User: The target is the UPF0303 protein SHLA_10c000910 from Alphaproteobacteria: MTEMIADDIRRLEEQERLLRFSRFSPDDAWALGNRVRETALARGAGVAIDISLRDRPLFHCALPGTSTDNVEWIRRKRNTVLRLWHSSYLVGRRLALSGRDQMEAHNLPHADFAVHGGSVPLFVADLGCVGAVTVSGVPQRIDHAIVADAIAGFLNIDLGEARLPD

The starting design is a 76-residue minibinder: QDEDEDEEFTEDEYEEYEEIFEQMEEFQDEMVRILLSPGDTKEMRQKVRAVREKYPGPEEAYERLMERIERQLQAQ

Modelled complex:
């Protein structure tokens, strides 16, 4: 259990080193958003999808089977990424490894934050984290994988050993 | 079992915490503005340098926040 969580953390950290953009325009957001949608459809996953630069949405799409709850999950996951500059899954795995679930104690109130997988930072050149790509609608490991795979495909990067096993 | 005392943030620490987040949000807003601006790579790097001068040590502010979070974890 602890060893599997530590493995997840190492892989997620490597994904964040690999999944970096040299540029990111609104046209890129449109193309990436459609790739996220295609990736979700290929998995039979009903998700809501959002690509935002901080609070500025560039792409939003809702597939069948989603609801307003998924929109709130997206906002909360994105807020975690914008605050901590790590994927919401990496943050959640780190908290699970510590044996403590203290989102409130770390100024991540549940009303506005979620440490569930599905939101990945947009790291662009030397600008740092400027936004996030977020999905919500299926179990969190799959939410995250949809986003990570779509970004990797968009960047033409093979995740290799950094890909999370099923 | 022992009664573990949580180390709570003082009002001064909450103010510093809020100031760090406000600076990081402003930093991110400026970087988004640069990202969406017209211009080539040289112009972008010039603008990035200007923002980093205006907000010196954004990575350092982030590091202080992470250290605070880790201390909170260890207090339990």

How does it sit on the target?

Reply: Mostly through its second helix, supported by its third. Binder Met31, Val32, Leu35 and Leu36 cover a hydrophobic target patch that includes Leu53, Leu127 and Val130. Binder Met24, Phe27 and Gln28 lie against target Trp85. All structures here, and all verdicts on binding drawn from them, are computed rather than measured.

User: In the binder, Glu18 grazes target Asn107, Arg45 grazes target Asp126, and Met66 has no lasting contact. Does changing Glu18 to Arg, Arg45 to Asp and Met66 to Leu leave binding unchanged?

Reply: Yes, predicted binding is about the same. Arg18 and Asp45 make no lasting contact, and Leu66 only brushes target Leu84, so little seems at stake. The start remains the running best.

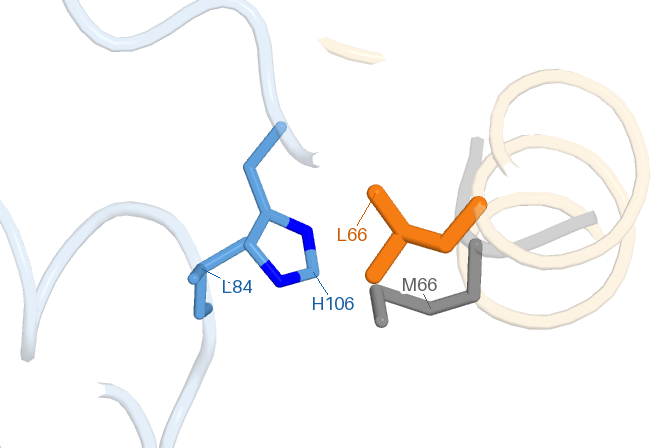
Met66 to Leu near target Leu84 and His106, with the old side chain gray, the new one orange and target residues blue. The close-ups each come from a single predicted structure, whose polar contacts are dashed; the description keeps to bonds found in a majority of the models.

User: Binder Glu25 brushes target Arg54. Gln28 rests against target Arg54 and Trp85, hydrogen-bonding to Arg54 and the backbone of Leu82 and Cys129. Do Glu25 to Gln and Gln28 to Tyr strengthen, weaken or preserve binding?

Reply: They weaken it, by this prediction. Gln25 still brushes Arg54. Tyr28 keeps the packing but loses the hydrogen bonds, probably because a bulky ring cannot stand in for an amide that both donates and accepts them.

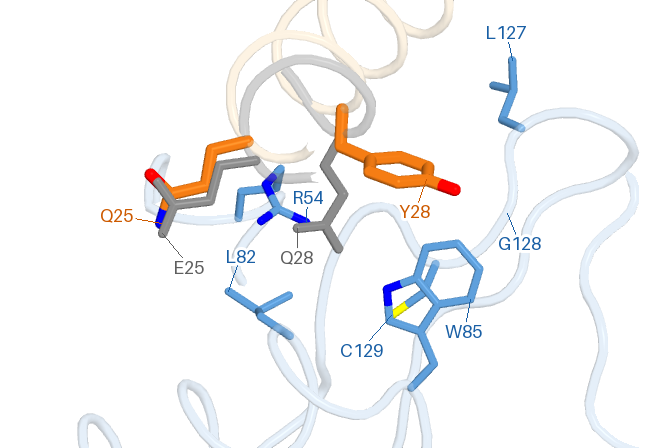
Gln28 to Tyr and Glu25 to Gln, with target Arg54, Leu82, Trp85 and Cys129.

User: Binder Asp29 forms a salt bridge with target Arg54. Leu73 lies against target Arg100, with a backbone hydrogen bond. After Asp29 to Arg and Leu73 to Tyr, does the binder bind more or less avidly?

Reply: More avidly, the model suggests. Arg29 sits near the like charge of Arg54 but pairs with target Asp55, while binder Glu25 takes over the bridge to Arg54. Tyr73 stays against Arg100 without the hydrogen bond. Engaging both target charges may help, though either change could be responsible. This mutant becomes the running best.

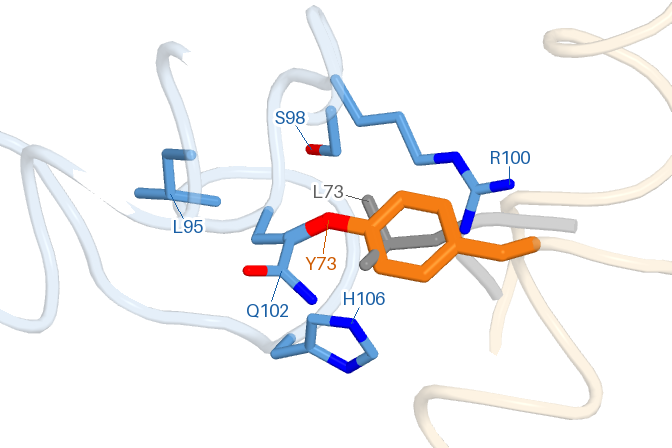
Leu73 to Tyr, with target Leu95, Arg100 and His106.

User: Binder Phe27 rests on target Trp85, and Leu35 on target Leu53, Leu127 and Val130. Is the binder improved by Phe27 to Gly and Leu35 to Arg?

Reply: It appears not; predicted binding worsens sharply, and the model cannot place the binder reliably. Glycine removes a ring and tends to loosen helices, while arginine brings charge to a greasy patch. Either could be the cause.

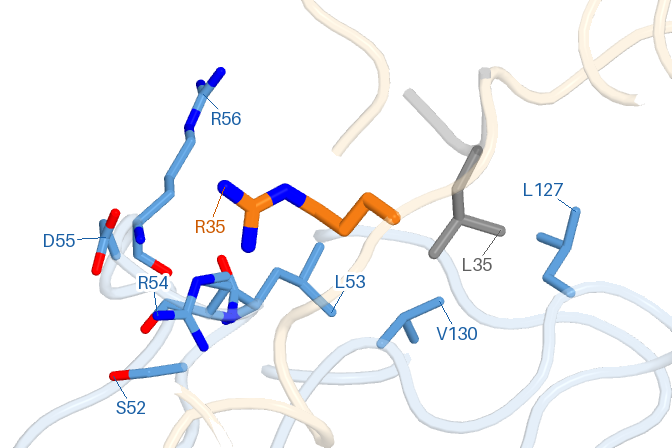
Leu35 to Arg, laid onto the earlier design's pose, with target Leu53, Leu127 and Val130.

User: Binder Tyr14 leans on target Asn107, Glu18 has no lasting contact, and Gln28 makes its hydrogen bonds. Do Tyr14 to Gly, Glu18 to Gln and Gln28 to Leu tend to improve or spoil binding?

Reply: They tend to spoil it, in the prediction. Gly14 and Gln18 hold nothing. Leu28 fits against target Arg54, Trp85 and Gly128, but its side chain cannot hydrogen-bond. As with Tyr28, packing alone seems insufficient, although losing Tyr14 may contribute.

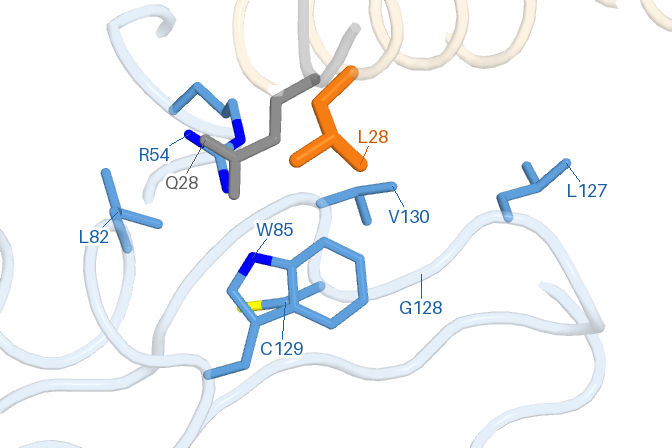
Gln28 to Leu, with target Arg54, Trp85 and Gly128.

User: Binder Phe21 lies against target Arg83, and Phe27 against Trp85. Is binding diminished in the mutant with Phe21 to Trp and Phe27 to Trp?

Reply: Yes, predicted binding is greatly diminished, and no trustworthy arrangement emerges. One or both larger rings may simply not fit.

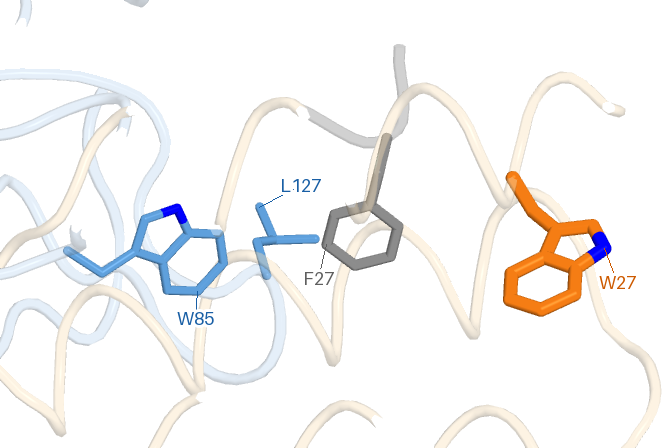
Phe27 to Trp, laid onto the earlier design's pose, with target Trp85 and Leu127.

User: In the binder's third helix, Val48 grazes target Asp126 and Leu127, Tyr62 touches Leu84, and Ile69 touches His106. Does changing Val48 to Thr, Tyr62 to Phe and Ile69 to Tyr leave binding unchanged?

Reply: No, predicted binding goes up greatly. Thr48 settles against target Leu127, Phe62 meets Trp85, and Tyr69 spans Leu84 and His106. Binder Glu18 and Glu70 gain salt bridges to target Arg83 and Arg94, respectively, and binder Leu35 reaches target Val124, though binder Tyr17 lets go of His106. The third helix plausibly seats better, but the credit cannot be divided. This is the new running best.

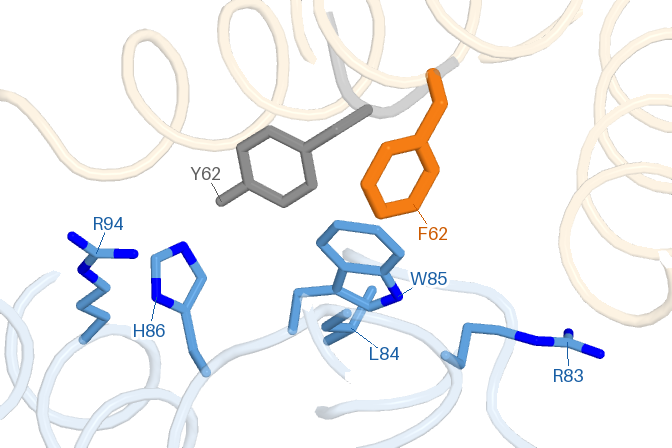
Tyr62 to Phe, with target Leu84 and Trp85.

User: Binder Met44 touches target Leu127, while Gln72 has no lasting contact. What is your estimate for Met44 to Lys with Gln72 to Trp: stronger, weaker or preserved binding?

Reply: Weaker, by this computed estimate. Neither new residue engages the target, and binder Leu35 and Tyr69 lose target Val124 and Leu84, respectively. Charged lysine is probably a poor cover for Leu127.

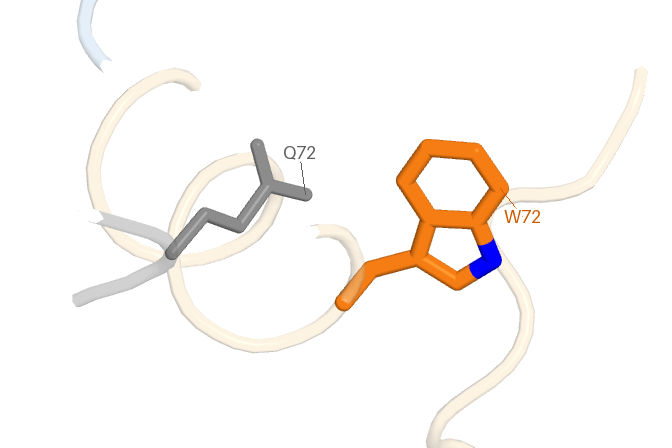
Gln72 to Trp, with the old binder laid onto the new pose and no target residue close enough to draw.

User: Binder Tyr14 contacts target Asn107, Phe27 contacts Trp85, and Met66 now contacts Leu84. After Tyr14 to Phe, Phe27 to Tyr and Met66 to Asn, is binding more or less avid?

Reply: Much less avid, the model suggests. Both rings keep their partners, but Asn66 leaves Leu84, as does binder Tyr69, and the bridge from binder Glu70 to target Arg94 disappears. Short, polar asparagine may suit that surface badly, but the ring changes could matter as much.

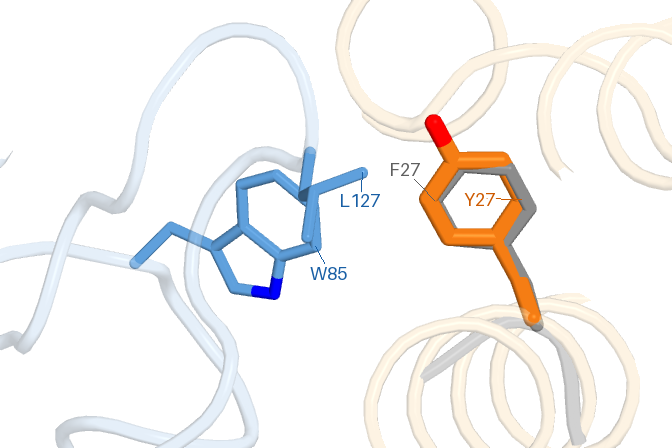
Phe27 to Tyr, with target Trp85 and Leu127.

User: Binder Tyr55 has no lasting target contact. Is the binder improved by Tyr55 to Phe alongside Tyr14 to Phe and Phe27 to Tyr?

Reply: It appears not; predicted binding worsens. Phe14 keeps target Asn107, Phe55 holds nothing, and Tyr27 only skims target Trp85 and Leu127. Its added hydroxyl may be unwelcome between those hydrophobic side chains.

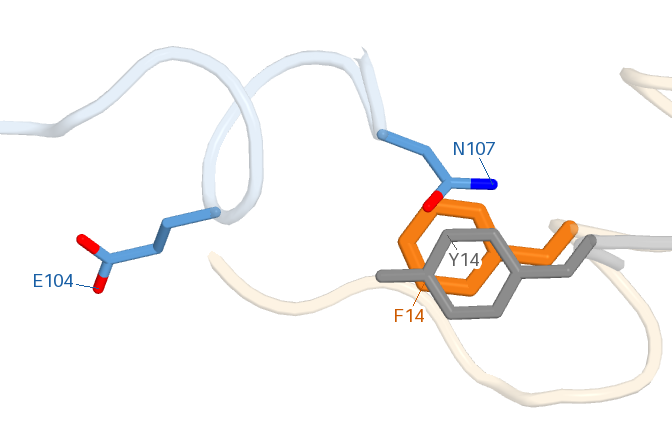
Tyr14 to Phe, with target Glu104 and Asn107.

User: Binder Arg33 and Ala61 lack lasting contacts, and Met66 rests on target Leu84. Would Arg33 to Asp, Ala61 to Gly and Met66 to Asn improve or spoil binding?

Reply: They are predicted to spoil it badly. Asp33 just grazes target Arg56, and Gly61 and Asn66 hold nothing. The salt bridges to target Arg83 and Arg94 vanish, as does binder Met24's contact with target Trp85. Glycine and asparagine both favor helices poorly, so the third helix may be unsettled.

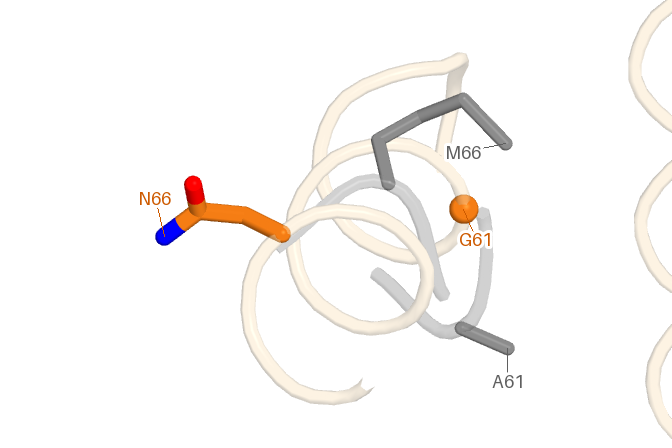
Met66 to Asn and Ala61 to Gly, with the old binder laid onto the new pose and no target residue close enough to draw.

User: Take just Tyr14 to Phe and Phe27 to Tyr, at the contacts with target Asn107 and Trp85. Is binding diminished in that mutant?

Reply: Yes, greatly, in the prediction. Phe14 only brushes target His106, and Tyr27 skims Trp85 and Leu127. Binder Glu18 loses its bridge to target Arg83, and binder Tyr73 a hydrogen bond to His106. So this pair does harm without Asn66, perhaps by shifting the second helix. The contacts do not explain why the drop is milder with Phe55.

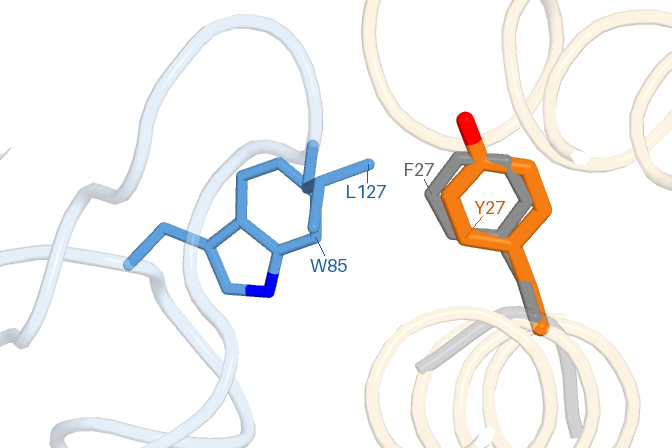
Phe27 to Tyr, beside target Trp85 and Leu127.

User: Binder Arg29 lies against target Arg54 and pairs with Asp55, while Glu70 pairs with target Arg94. Does changing Arg29 to Asn and Glu70 to Ala leave binding unchanged?

Reply: No, predicted binding goes down. Asn29 merely grazes Arg54, and Ala70 holds nothing. Losing the salt bridges is the likely cost, though their shares are unknown.

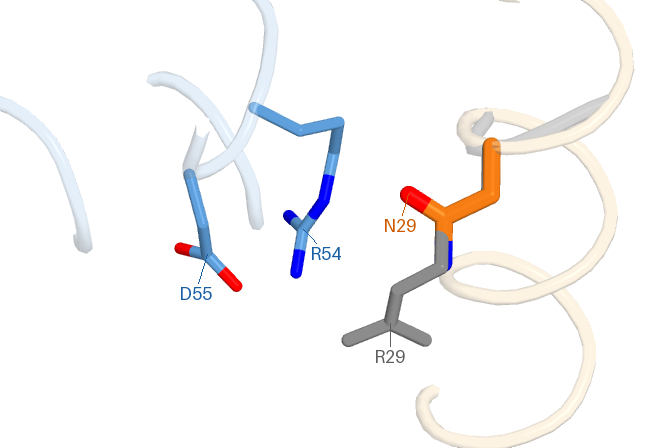
Arg29 to Asn, with target Arg54 and Asp55.

User: Binder Val32 sits on target Leu53 and Val130, and Tyr69 on Leu84 and His106. Do Val32 to Asn and Tyr69 to Leu strengthen, weaken or preserve binding?

Reply: They weaken it greatly, by this prediction. Asn32 stays on Val130 and hydrogen-bonds to its backbone, but leaves Leu53. Leu69 loses both partners. The new bond apparently cannot repay the lost packing.

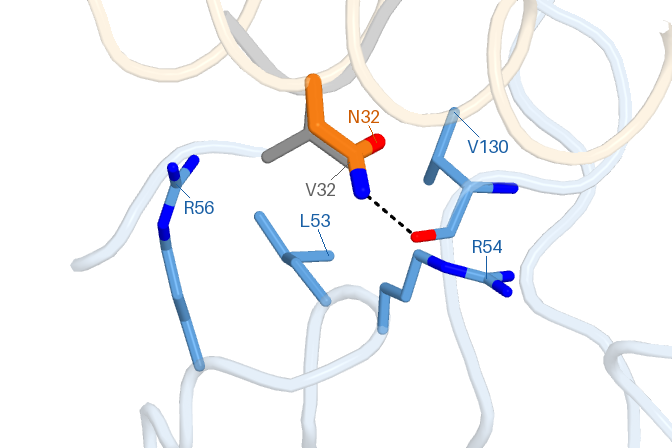
Val32 to Asn, with target Leu53 and Val130.

User: Binder Leu35 nestles among target Phe24, Leu53, Val124, Leu127 and Val130, and Phe62 touches Trp85. After Leu35 to Phe and Phe62 to Lys, is binding more or less avid?

Reply: Far less avid, the model suggests, and it finds no dependable placement. Phenylalanine may overfill the pocket, or lysine may be a poor replacement for the ring against Trp85.

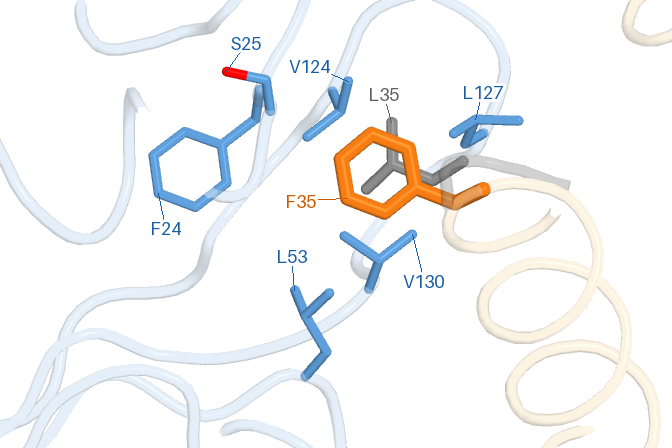
Leu35 to Phe, with target Phe24, Leu53, Val124, Leu127 and Val130.

User: Which design is best overall?

Reply: The mutant carrying Asp29 to Arg, Val48 to Thr, Tyr62 to Phe, Ile69 to Tyr and Leu73 to Tyr. It has a confidently modelled interface and far better predicted binding than the start.

Its sequence is: QDEDEDEEFTEDEYEEYEEIFEQMEEFQREMVRILLSPGDTKEMRQKTRAVREKYPGPEEAFERLMERYERQYQAQ

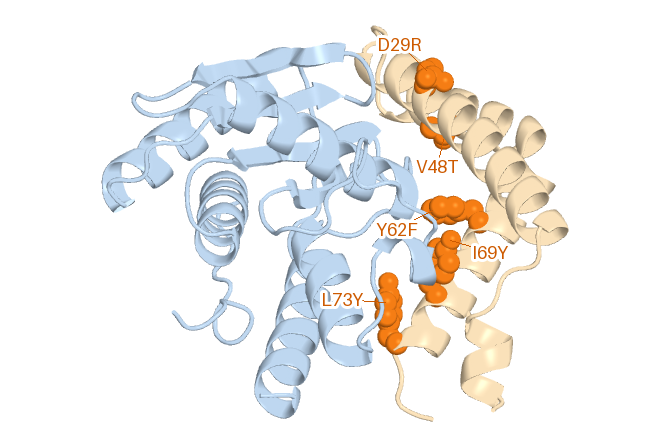
The final complex, with the target pale blue, the binder pale orange and side chains that differ from the start as orange spheres.

User: What does this target want from a binder?

Reply: The predictions favor aliphatic side chains at binder positions 31, 32, 35, 36 and 44, over the target patch around Leu53, Leu127 and Val130. They favor Phe27 and Phe62 against target Trp85, with Gln28 hydrogen-bonding beside them, and Met66, Tyr69 and Tyr73 along target Leu84 and His106. Around the edge, binder Glu18, Glu25 and Glu70 complement target arginines, and Arg29 complements target Asp55.

Because changes come in groups, individual preferences are inferred. The predictions argue against charged or polar residues on the hydrophobic patch, larger rings at binder positions 21, 27 and 35, glycine within the helices, and giving up Gln28's hydrogen bonds or the salt bridges.